# Design review: a 63-residue minibinder for a haloarchaeal DAC domain

The target is the DAC domain-containing protein from Halobacteria.

Target sequence: MPTPASLDIDYQSHERVKKLIDILKFCLEDISLAFESWDEPYVTGPGLYFAIVSGHTVRNHADPMGANRWPVSTSRDVLDDVDSFYEATTEVARERDGAVVISVDGIVQEQMVRFHDYSSDPNQSTESRIQYADWMGSRHMSAADTSARPDAVTTMTLSAETGRVTVFDDGEYSTTPRDELYQAWQ
Starting binder, the first template: MYEEFEKLWKELDEEERKVFFRIFNRKVEYLKRKFPDLSPEERIRKALAHAVRLFKFLRRLKQ

Structure prediction before any mutation:
Amino acid sequence: MPTPASLDIDYQSHERVKKLIDILKFCLEDISLAFESWDEPYVTGPGLYFAIVSGHTVRNHADPMGANRWPVSTSRDVLDDVDSFYEATTEVARERDGAVVISVDGIVQEQMVRFHDYSSDPNQSTESRIQYADWMGSRHMSAADTSARPDAVTTMTLSAETGRVTVFDDGEYSTTPRDELYQAWQ
Amino acid sequence: MYEEFEKLWKELDEEERKVFFRIFNRKVEYLKRKFPDLSPEERIRKALAHAVRLFKFLRRLKQ
Repeated sequence: MPTPASLDIDYQSHERVKKLIDILKFCLEDISLAFESWDEPYVTGPGLYFAIVSGHTVRNHADPMGANRWPVSTSRDVLDDVDSFYEATTEVARERDGAVVISVDGIVQEQMVRFHDYSSDPNQSTESRIQYADWMGSRHMSAADTSARPDAVTTMTLSAETGRVTVFDDGEYSTTPRDELYQAWQ
Repeated sequence: MYEEFEKLWKELDEEERKVFFRIFNRKVEYLKRKFPDLSPEERIRKALAHAVRLFKFLRRLKQ
């Protein structure tokens, strides 16, 4: 029988999931570029943590992040109105903490969360396949760890400290510092 | 920045211009609310830059 890893590859090849990933990445990159004060001392910029998951709930793997919720007055359907989603994302990036959980059909969970360590999950086979780097803070490490879960399609972060955008897939990452983003978007 | 806007605008049909204008206005209102100290000129520049980038992205998604 095919394994959960085979199912995860199928989700990422699905055209709808591919569009979802593209939209999320665009939002992170554009928000990073639109904030022009990264070099100012004592300034914290916009920060985001997205997790795309295949299940209906993450309650067994995450705790509510206090009162941090996706804005109720904006669209929770990423694919339906990208502009409205972008606007909500900019608000969350500046005013909320925690991971934004999004289902593979593009629906944002209202309650933002803090994921448990995957190494604490009794079903995890090894911790050594998760790549950590010395520039990573707690948000990055959580995103890397969570991306290795069988029910996680991908995770992504925008660093509130530097504007770096990172995409995590099965414990591996691809990262772009803000100055490289700026050059690529020219 | 106005150069990229002018190039894009010439390519847009009537319905596309409505979509672009909606994106632009939404960003203008956001900037007025969250960054009231921006000069009108900086607000327009930022809103145009955003609208150009988002509209181009949306066109790519349709393909």

Every structure and outcome described here is computed by a prediction model, and none has been checked by experiment.

## Helix 3 against Glu36 and Phe26

The first mutant carries two swaps on the binder's helix 3, Arg45 to Leu and Phe57 to Met. Introduce them and what you get is a large predicted decline in binding. In the template, Arg45 forms a salt bridge with the target's Glu36, while Phe57 lies against the target's Asp22, Ile23 and Phe26. The model can't place either new side chain reliably. Leucine has no charge to offer Glu36, which probably hurts, but the pair can't be separated. The template stays as it was.

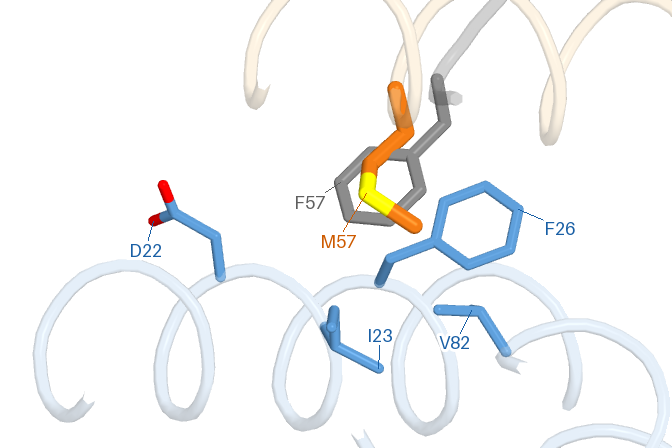
Binder Phe57 to Met, with the old side chain in gray, the new one in orange and the target's Asp22, Ile23, Phe26 and Val82 in blue. Each close-up shows one of several predicted models, with close polar atoms joined by dashes; the description keeps to bonds found in a majority of the models.

The next mutant combines Tyr30 to Phe on helix 2 with Leu54 to Met on helix 3. If both swaps are made, binding to the target is likely to be far better, by the model's reckoning. Tyr30 only grazes the target's Glu87, Thr90 and Arg94, whereas Phe30 sits firmly against Thr90. Leu54 touches the target's Phe26 and Asp83; Met54 keeps Phe26 and exchanges Asp83 for Tyr86. Nearby, binder Lys27 gains a hydrogen bond to Tyr86, and Arg26 loses its packing against Glu87. A plausible reading is that nonpolar side chains suit this patch, though the gain belongs to the pair. Both swaps enter the template.

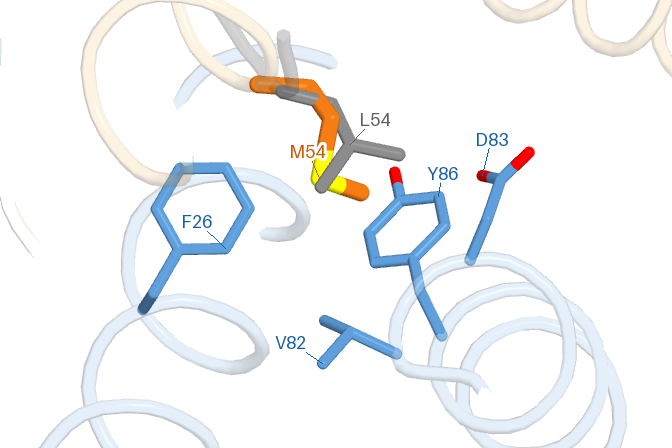
Binder Leu54 to Met beside the target's Phe26, Val82, Asp83 and Tyr86.

## Arg26, Lys56 and the acidic edge

Now Arg26 to Lys on helix 2 joins Lys56 to Ser on helix 3. Relative to the template, this mutant seems to leave complex formation with the target about as it was, in the model's view. Arg26 contacts the target's Asp83 and forms a salt bridge with it. Lys26 does the same and adds a hydrogen bond to Ser84. Lys56 has only a passing contact with Trp185, which Ser56 gives up. Lysine keeps arginine's positive charge, which likely explains the tolerance. Neither swap is carried forward.

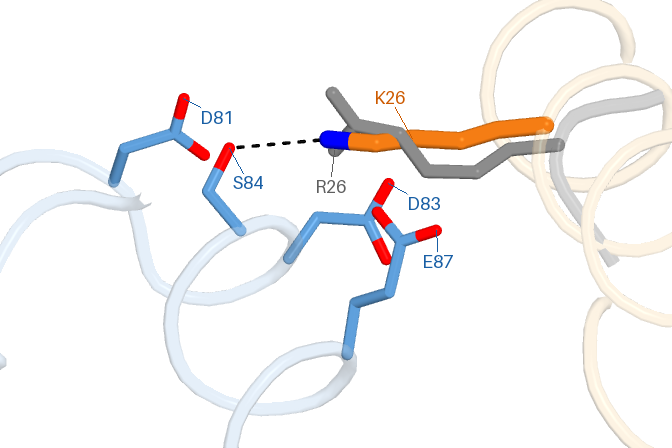
Binder Arg26 to Lys beside the target's Asp81, Asp83, Ser84 and Glu87.

The same Arg26 to Lys swap returns, this time with Lys56 to Pro. All told, this variant is predicted to bind the target more weakly. Lys26 again holds its packing and salt bridge with Asp83, and Pro56, like Ser56, makes no lasting contact. The backbone of binder Leu61 even gains a hydrogen bond to the target's Lys19. Since the previous mutant shares Lys26, suspicion falls on the proline, which tends to disrupt a helix. The template is unchanged.

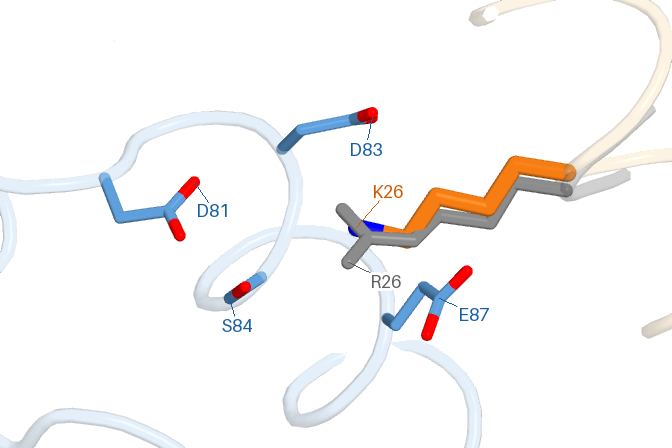
Binder Arg26 to Lys, in the mutant that also carries Pro56, beside the target's Asp81, Asp83, Ser84 and Glu87.

## Helix 3 from Glu36 to Trp185

Position 45 comes up again, with Arg45 to His alongside Phe57 to Met. Introduce these swaps and what you get is another large decline in predicted binding. The template contacts at stake are Arg45's salt bridge with the target's Glu36 and Phe57's packing against Asp22, Ile23 and Phe26. Once more, neither new side chain has a dependable position in the model. Histidine is often uncharged, so it is probably a poorer partner for Glu36, but Met57 is common to both failures of this kind and may matter as much. The template stands.

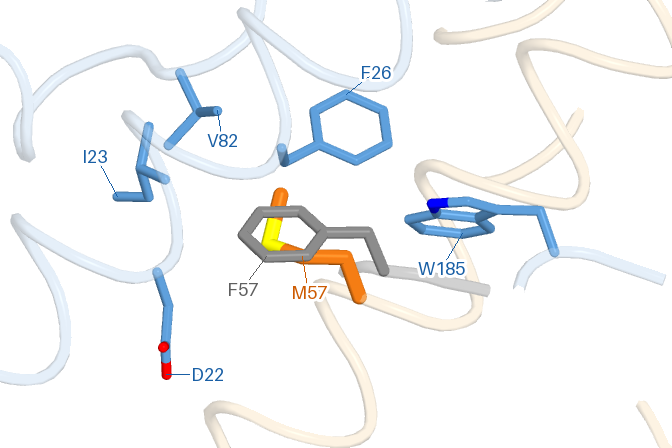
Binder Phe57 to Met, in the mutant that also carries His45, beside the target's Asp22, Ile23, Phe26, Val82 and Trp185.

The next mutant pairs Arg53 to His with Phe57 to Leu. If both swaps are made, binding to the target is likely to be poorer, according to the model. Arg53 lies against the target's Phe26, Leu33 and Trp185 and forms a salt bridge with Asp30. His53 keeps Phe26 and Trp185 but loses the other two. Leu57 retains all three of Phe57's neighbors. The binder also settles differently: Lys27 picks up a salt bridge with Asp30, while Lys34 and Arg45 lose theirs with Glu95 and Glu36. The weaker charge of histidine may contribute. Neither swap is kept.

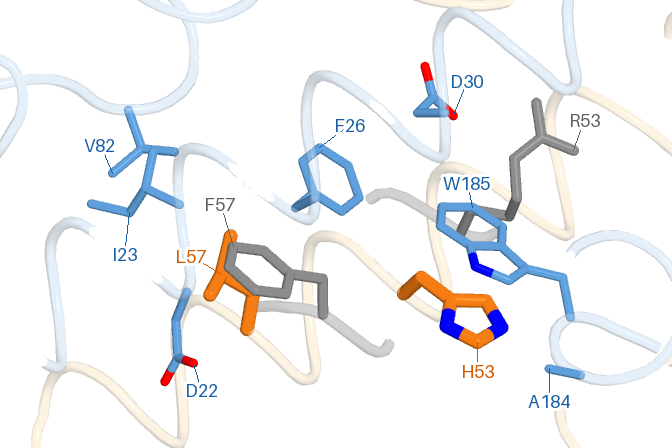
Binder Arg53 to His and Phe57 to Leu beside the target's Asp22, Ile23, Phe26, Asp30, Val82, Ala184 and Trp185.

## Helix 1 and the Tyr86 contact

On helix 1, Glu4 to Gln is combined with Glu6 to Arg. Relative to the template, this mutant seems to favor complex formation with the target, again as a prediction. The contacts don't explain why. Glu4 rests against the target's Gln186, Gln4 touches Gln186 and Trp185 only lightly, and position 6 is clear of the target either way. One possibility is that removing negative charge eases repulsion from a site rich in Asp and Glu. Both swaps join the template.

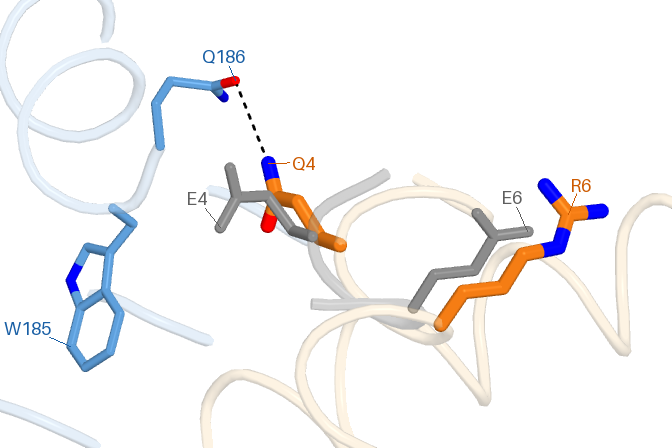
Binder Glu4 to Gln and Glu6 to Arg near the target's Trp185 and Gln186.

Three swaps follow together: Glu11 to Ser, Lys27 to Met and Lys62 to Ala. All told, this variant is predicted to bind the target more strongly. Positions 11 and 62 make no lasting contact before or after. Lys27 has a hydrogen bond to the target's Tyr86, which Met27 replaces with packing against the same residue. Elsewhere, binder Phe35 reaches Thr90, the Lys46 side chain gains a hydrogen bond to the backbone of Ala34, and Glu42 no longer sits close to the like-charged Glu36. A nonpolar side chain probably suits Tyr86's ring, but the credit is shared. All three swaps are carried forward.

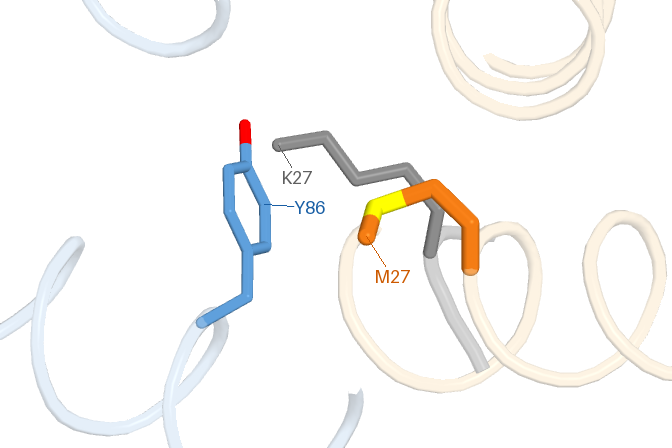
Binder Lys27 to Met beside the target's Tyr86.

The next mutant holds Gln4 to Ala, Glu29 to Arg and Asp37 to Gly. Introduce them and what you get is essentially no shift in predicted binding. Gln4 leans on the target's Gln186, and Ala4, with its short side chain, does not. Positions 29 and 37 stay clear of the target throughout, while binder Phe35 gains contact with Arg94. The Gln186 contact therefore looks dispensable, unless another swap offsets its loss. The template stays put.

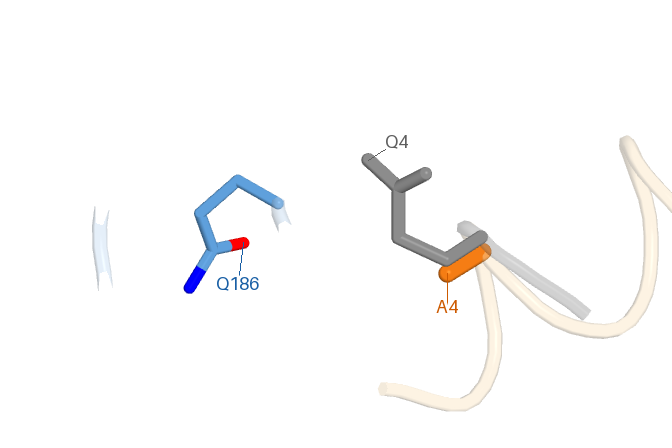
Binder Gln4 to Ala near the target's Gln186.

## Arg53 and Arg26, two charged anchors

Arg53 to Gln is now tried with Lys56 to His. If both swaps are made, binding to the target is likely to be far poorer, the model suggests. Arg53's salt bridge with the target's Asp30 disappears, along with its packing on Phe26 and Leu33; Gln53 keeps only Trp185. Lys56's faint contact with Trp185 also goes. The binder moves, and Gln4 leaves Gln186. Glutamine is polar but uncharged, so it probably can't replace arginine opposite Asp30. The template is unchanged.

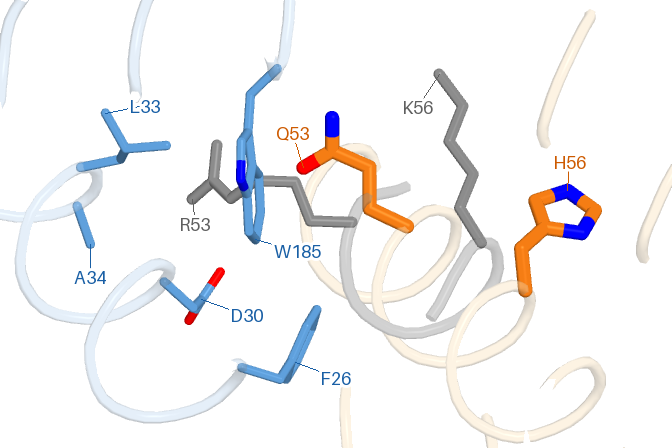
Binder Arg53 to Gln and Lys56 to His beside the target's Phe26, Asp30, Leu33, Ala34 and Trp185.

On helix 2, Ile23 to Phe goes in with Arg26 to Trp. Relative to the template, this mutant seems to disfavor complex formation with the target, by prediction. Arg26 now bridges the target's Asp81 and Glu87 and packs against Asp83 and Glu87. Trp26 instead lies against Tyr86, Glu87 and Thr90. Phe23 makes fuller contact with Asp83 than Ile23 does. The binder shifts, however, and Phe30, Lys34 and Phe35 lose their respective contacts with Glu87, Glu91 and Thr90. Arg22 gains a salt bridge with Asp83, but losing Arg26's charge may still cost more. Neither swap is kept.

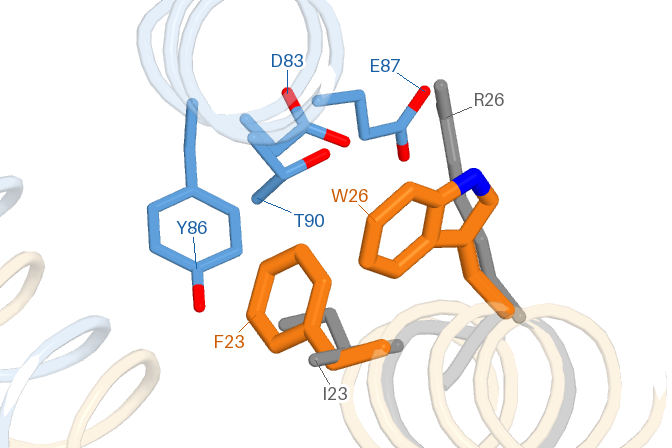
Binder Arg26 to Trp and Ile23 to Phe beside the target's Asp83, Tyr86, Glu87 and Thr90, with the old binder laid onto the new pose.

Both anchors change in the next mutant, Arg26 to Val and Arg53 to Gln. All told, this variant is predicted to bind the target much more weakly. In the template, Arg26 holds Asp81 and Glu87 while Arg53 holds Asp30; the model gives neither replacement a trustworthy position. Two positive charges vanish from an interface with an acidic partner, a likely reason for the loss. The template remains.

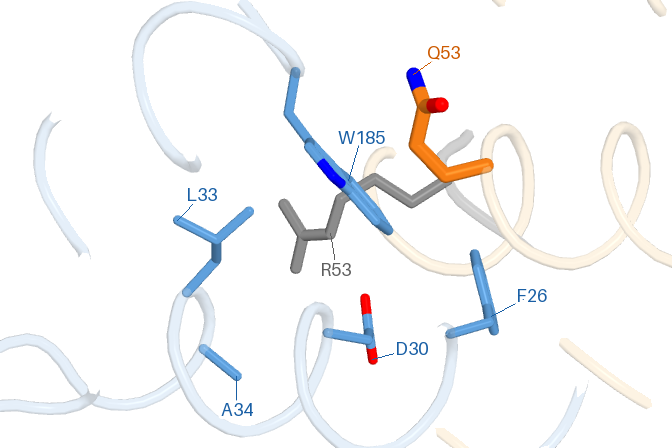
Binder Arg53 to Gln, in the mutant that also carries Val26, beside the target's Phe26, Asp30, Leu33, Ala34 and Trp185.

## Between Tyr86, Thr90 and Trp185

Three swaps arrive together: Phe30 to Met, Lys46 to Glu and Met54 to Phe. Introduce them and what you get is a large decline in predicted binding. Met30 keeps Phe30's contact with the target's Glu87 but loses Thr90. Glu46 gives up the salt bridge with Glu36 and the hydrogen bond to Ala34's backbone. Phe54 keeps Phe26 and Val82 but trades Tyr86 for Asp83. Placing Glu46 near Glu36 sets like charges together, a probable cost, though the other swaps may share it. None is carried forward.

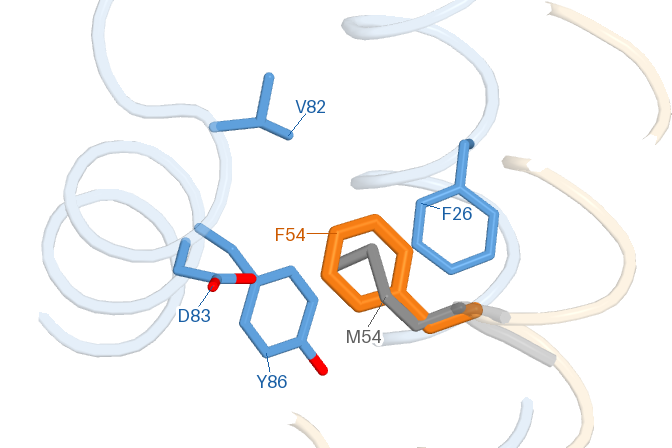
Binder Met54 to Phe beside the target's Phe26, Val82, Asp83 and Tyr86.

Next come Arg26 to Phe and Phe57 to Tyr. If both swaps are made, binding to the target is likely to be far poorer, again by prediction. The new Phe26 on the binder still packs against the target's Asp83 and Glu87, but both salt bridges are gone. Tyr57 keeps all of Phe57's contacts and adds a hydrogen bond to the backbone of Ile23. Farther out, Phe35, Met54 and Leu61 lose Thr90, Tyr86 and Lys19 in turn. The missing charge at position 26 is the likelier problem, but this isn't isolated. The template holds.

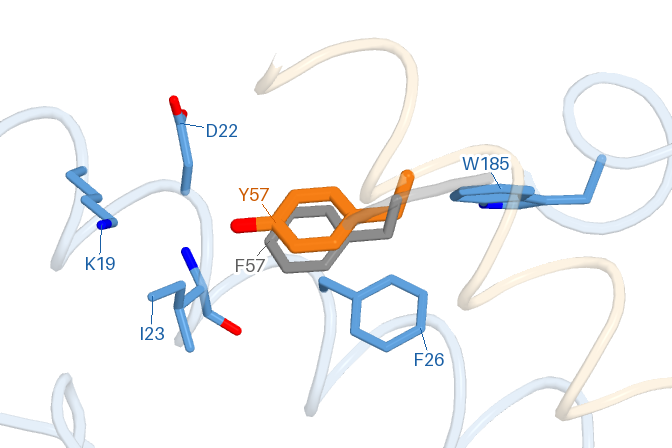
Binder Phe57 to Tyr beside the target's Lys19, Asp22, Ile23, Phe26 and Trp185.

Phe30 to Lys is then paired with Arg53 to Ser. Relative to the template, this mutant seems to disfavor complex formation with the target strongly, as modelled. Lys30 swaps packing against Glu87 and Thr90 for a hydrogen bond to Thr90. Ser53 merely brushes Phe26, Asp30 and Trp185, and Met27 loses Tyr86. Serine is short and uncharged, so it likely can't do Arg53's work. Neither swap is kept.

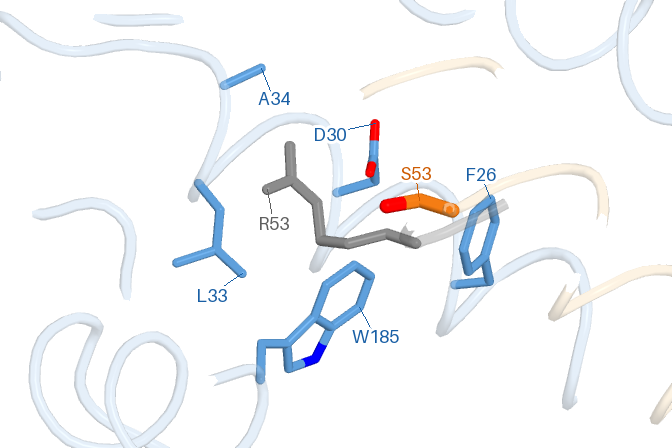
Binder Arg53 to Ser beside the target's Phe26, Asp30, Leu33, Ala34 and Trp185.

Another mutant brings Gln4 to Ile, Phe24 to Tyr and Phe57 to Leu. All told, this variant is predicted to bind the target more weakly. The contacts don't show why: Ile4 still meets Gln186, position 24 stays clear of the target, and Leu57 keeps Asp22, Ile23 and Phe26. His50 and Lys56 even gain packing, against Phe26 and Trp185. Leucine does lack phenylalanine's aromatic ring, which may matter beside the target's Phe26. The template is unchanged.

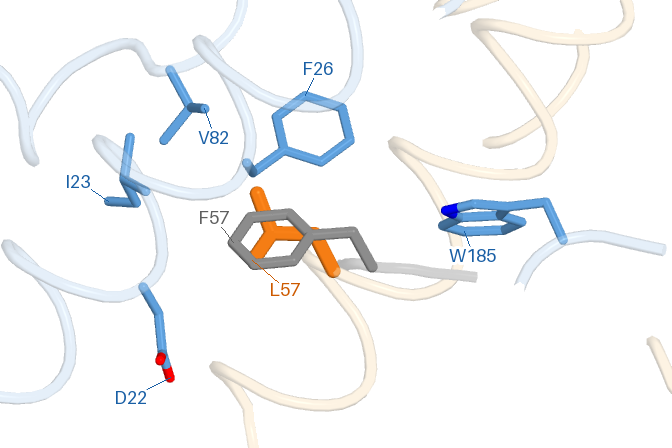
Binder Phe57 to Leu beside the target's Asp22, Ile23, Phe26, Val82 and Trp185.

The overall best is therefore the mutant that introduced Ser11, Met27 and Ala62 on top of Gln4, Arg6, Phe30 and Met54. It is predicted to bind far more strongly than the starting design.

Final binder sequence: MYEQFRKLWKSLDEEERKVFFRIFNRMVEFLKRKFPDLSPEERIRKALAHAVRMFKFLRRLAQ

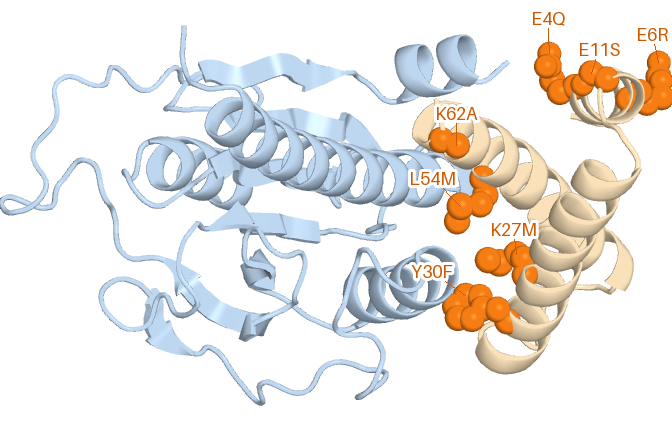
The whole final complex, with the target in pale blue, the binder in pale orange and the side chains that differ from the start as orange spheres.

## What this target wants from a binder

The predictions favor positive charge around a nonpolar center. Arg53 looks most important: His, Gln and Ser all accompany losses there, and none keeps the salt bridge with Asp30. Position 26 also seems to want a positive charge facing Asp81, Asp83 and Glu87. Lysine is tolerated, while Trp, Val and Phe appear only in weaker mutants. Arg45 and Lys46 both face Glu36, where a neutral or negative replacement looks risky.

In the center, Phe57 is the best choice tried against Ile23 and Phe26; Met, Leu and Tyr all appear in weaker mutants, though never alone. Phe30, Met54 and Met27 suit the stretch from Phe26 through Tyr86 to Thr90, with credit shared among swaps made together. His50, which has a hydrogen bond to Asp30, is never varied, so its importance remains open.

The edges are more forgiving. Position 4 appears to tolerate Ala, and position 56 Ser, but proline at 56 is best avoided. Trimming negative charge from helix 1 is worth considering, though that idea rests on combined swaps rather than visible contacts.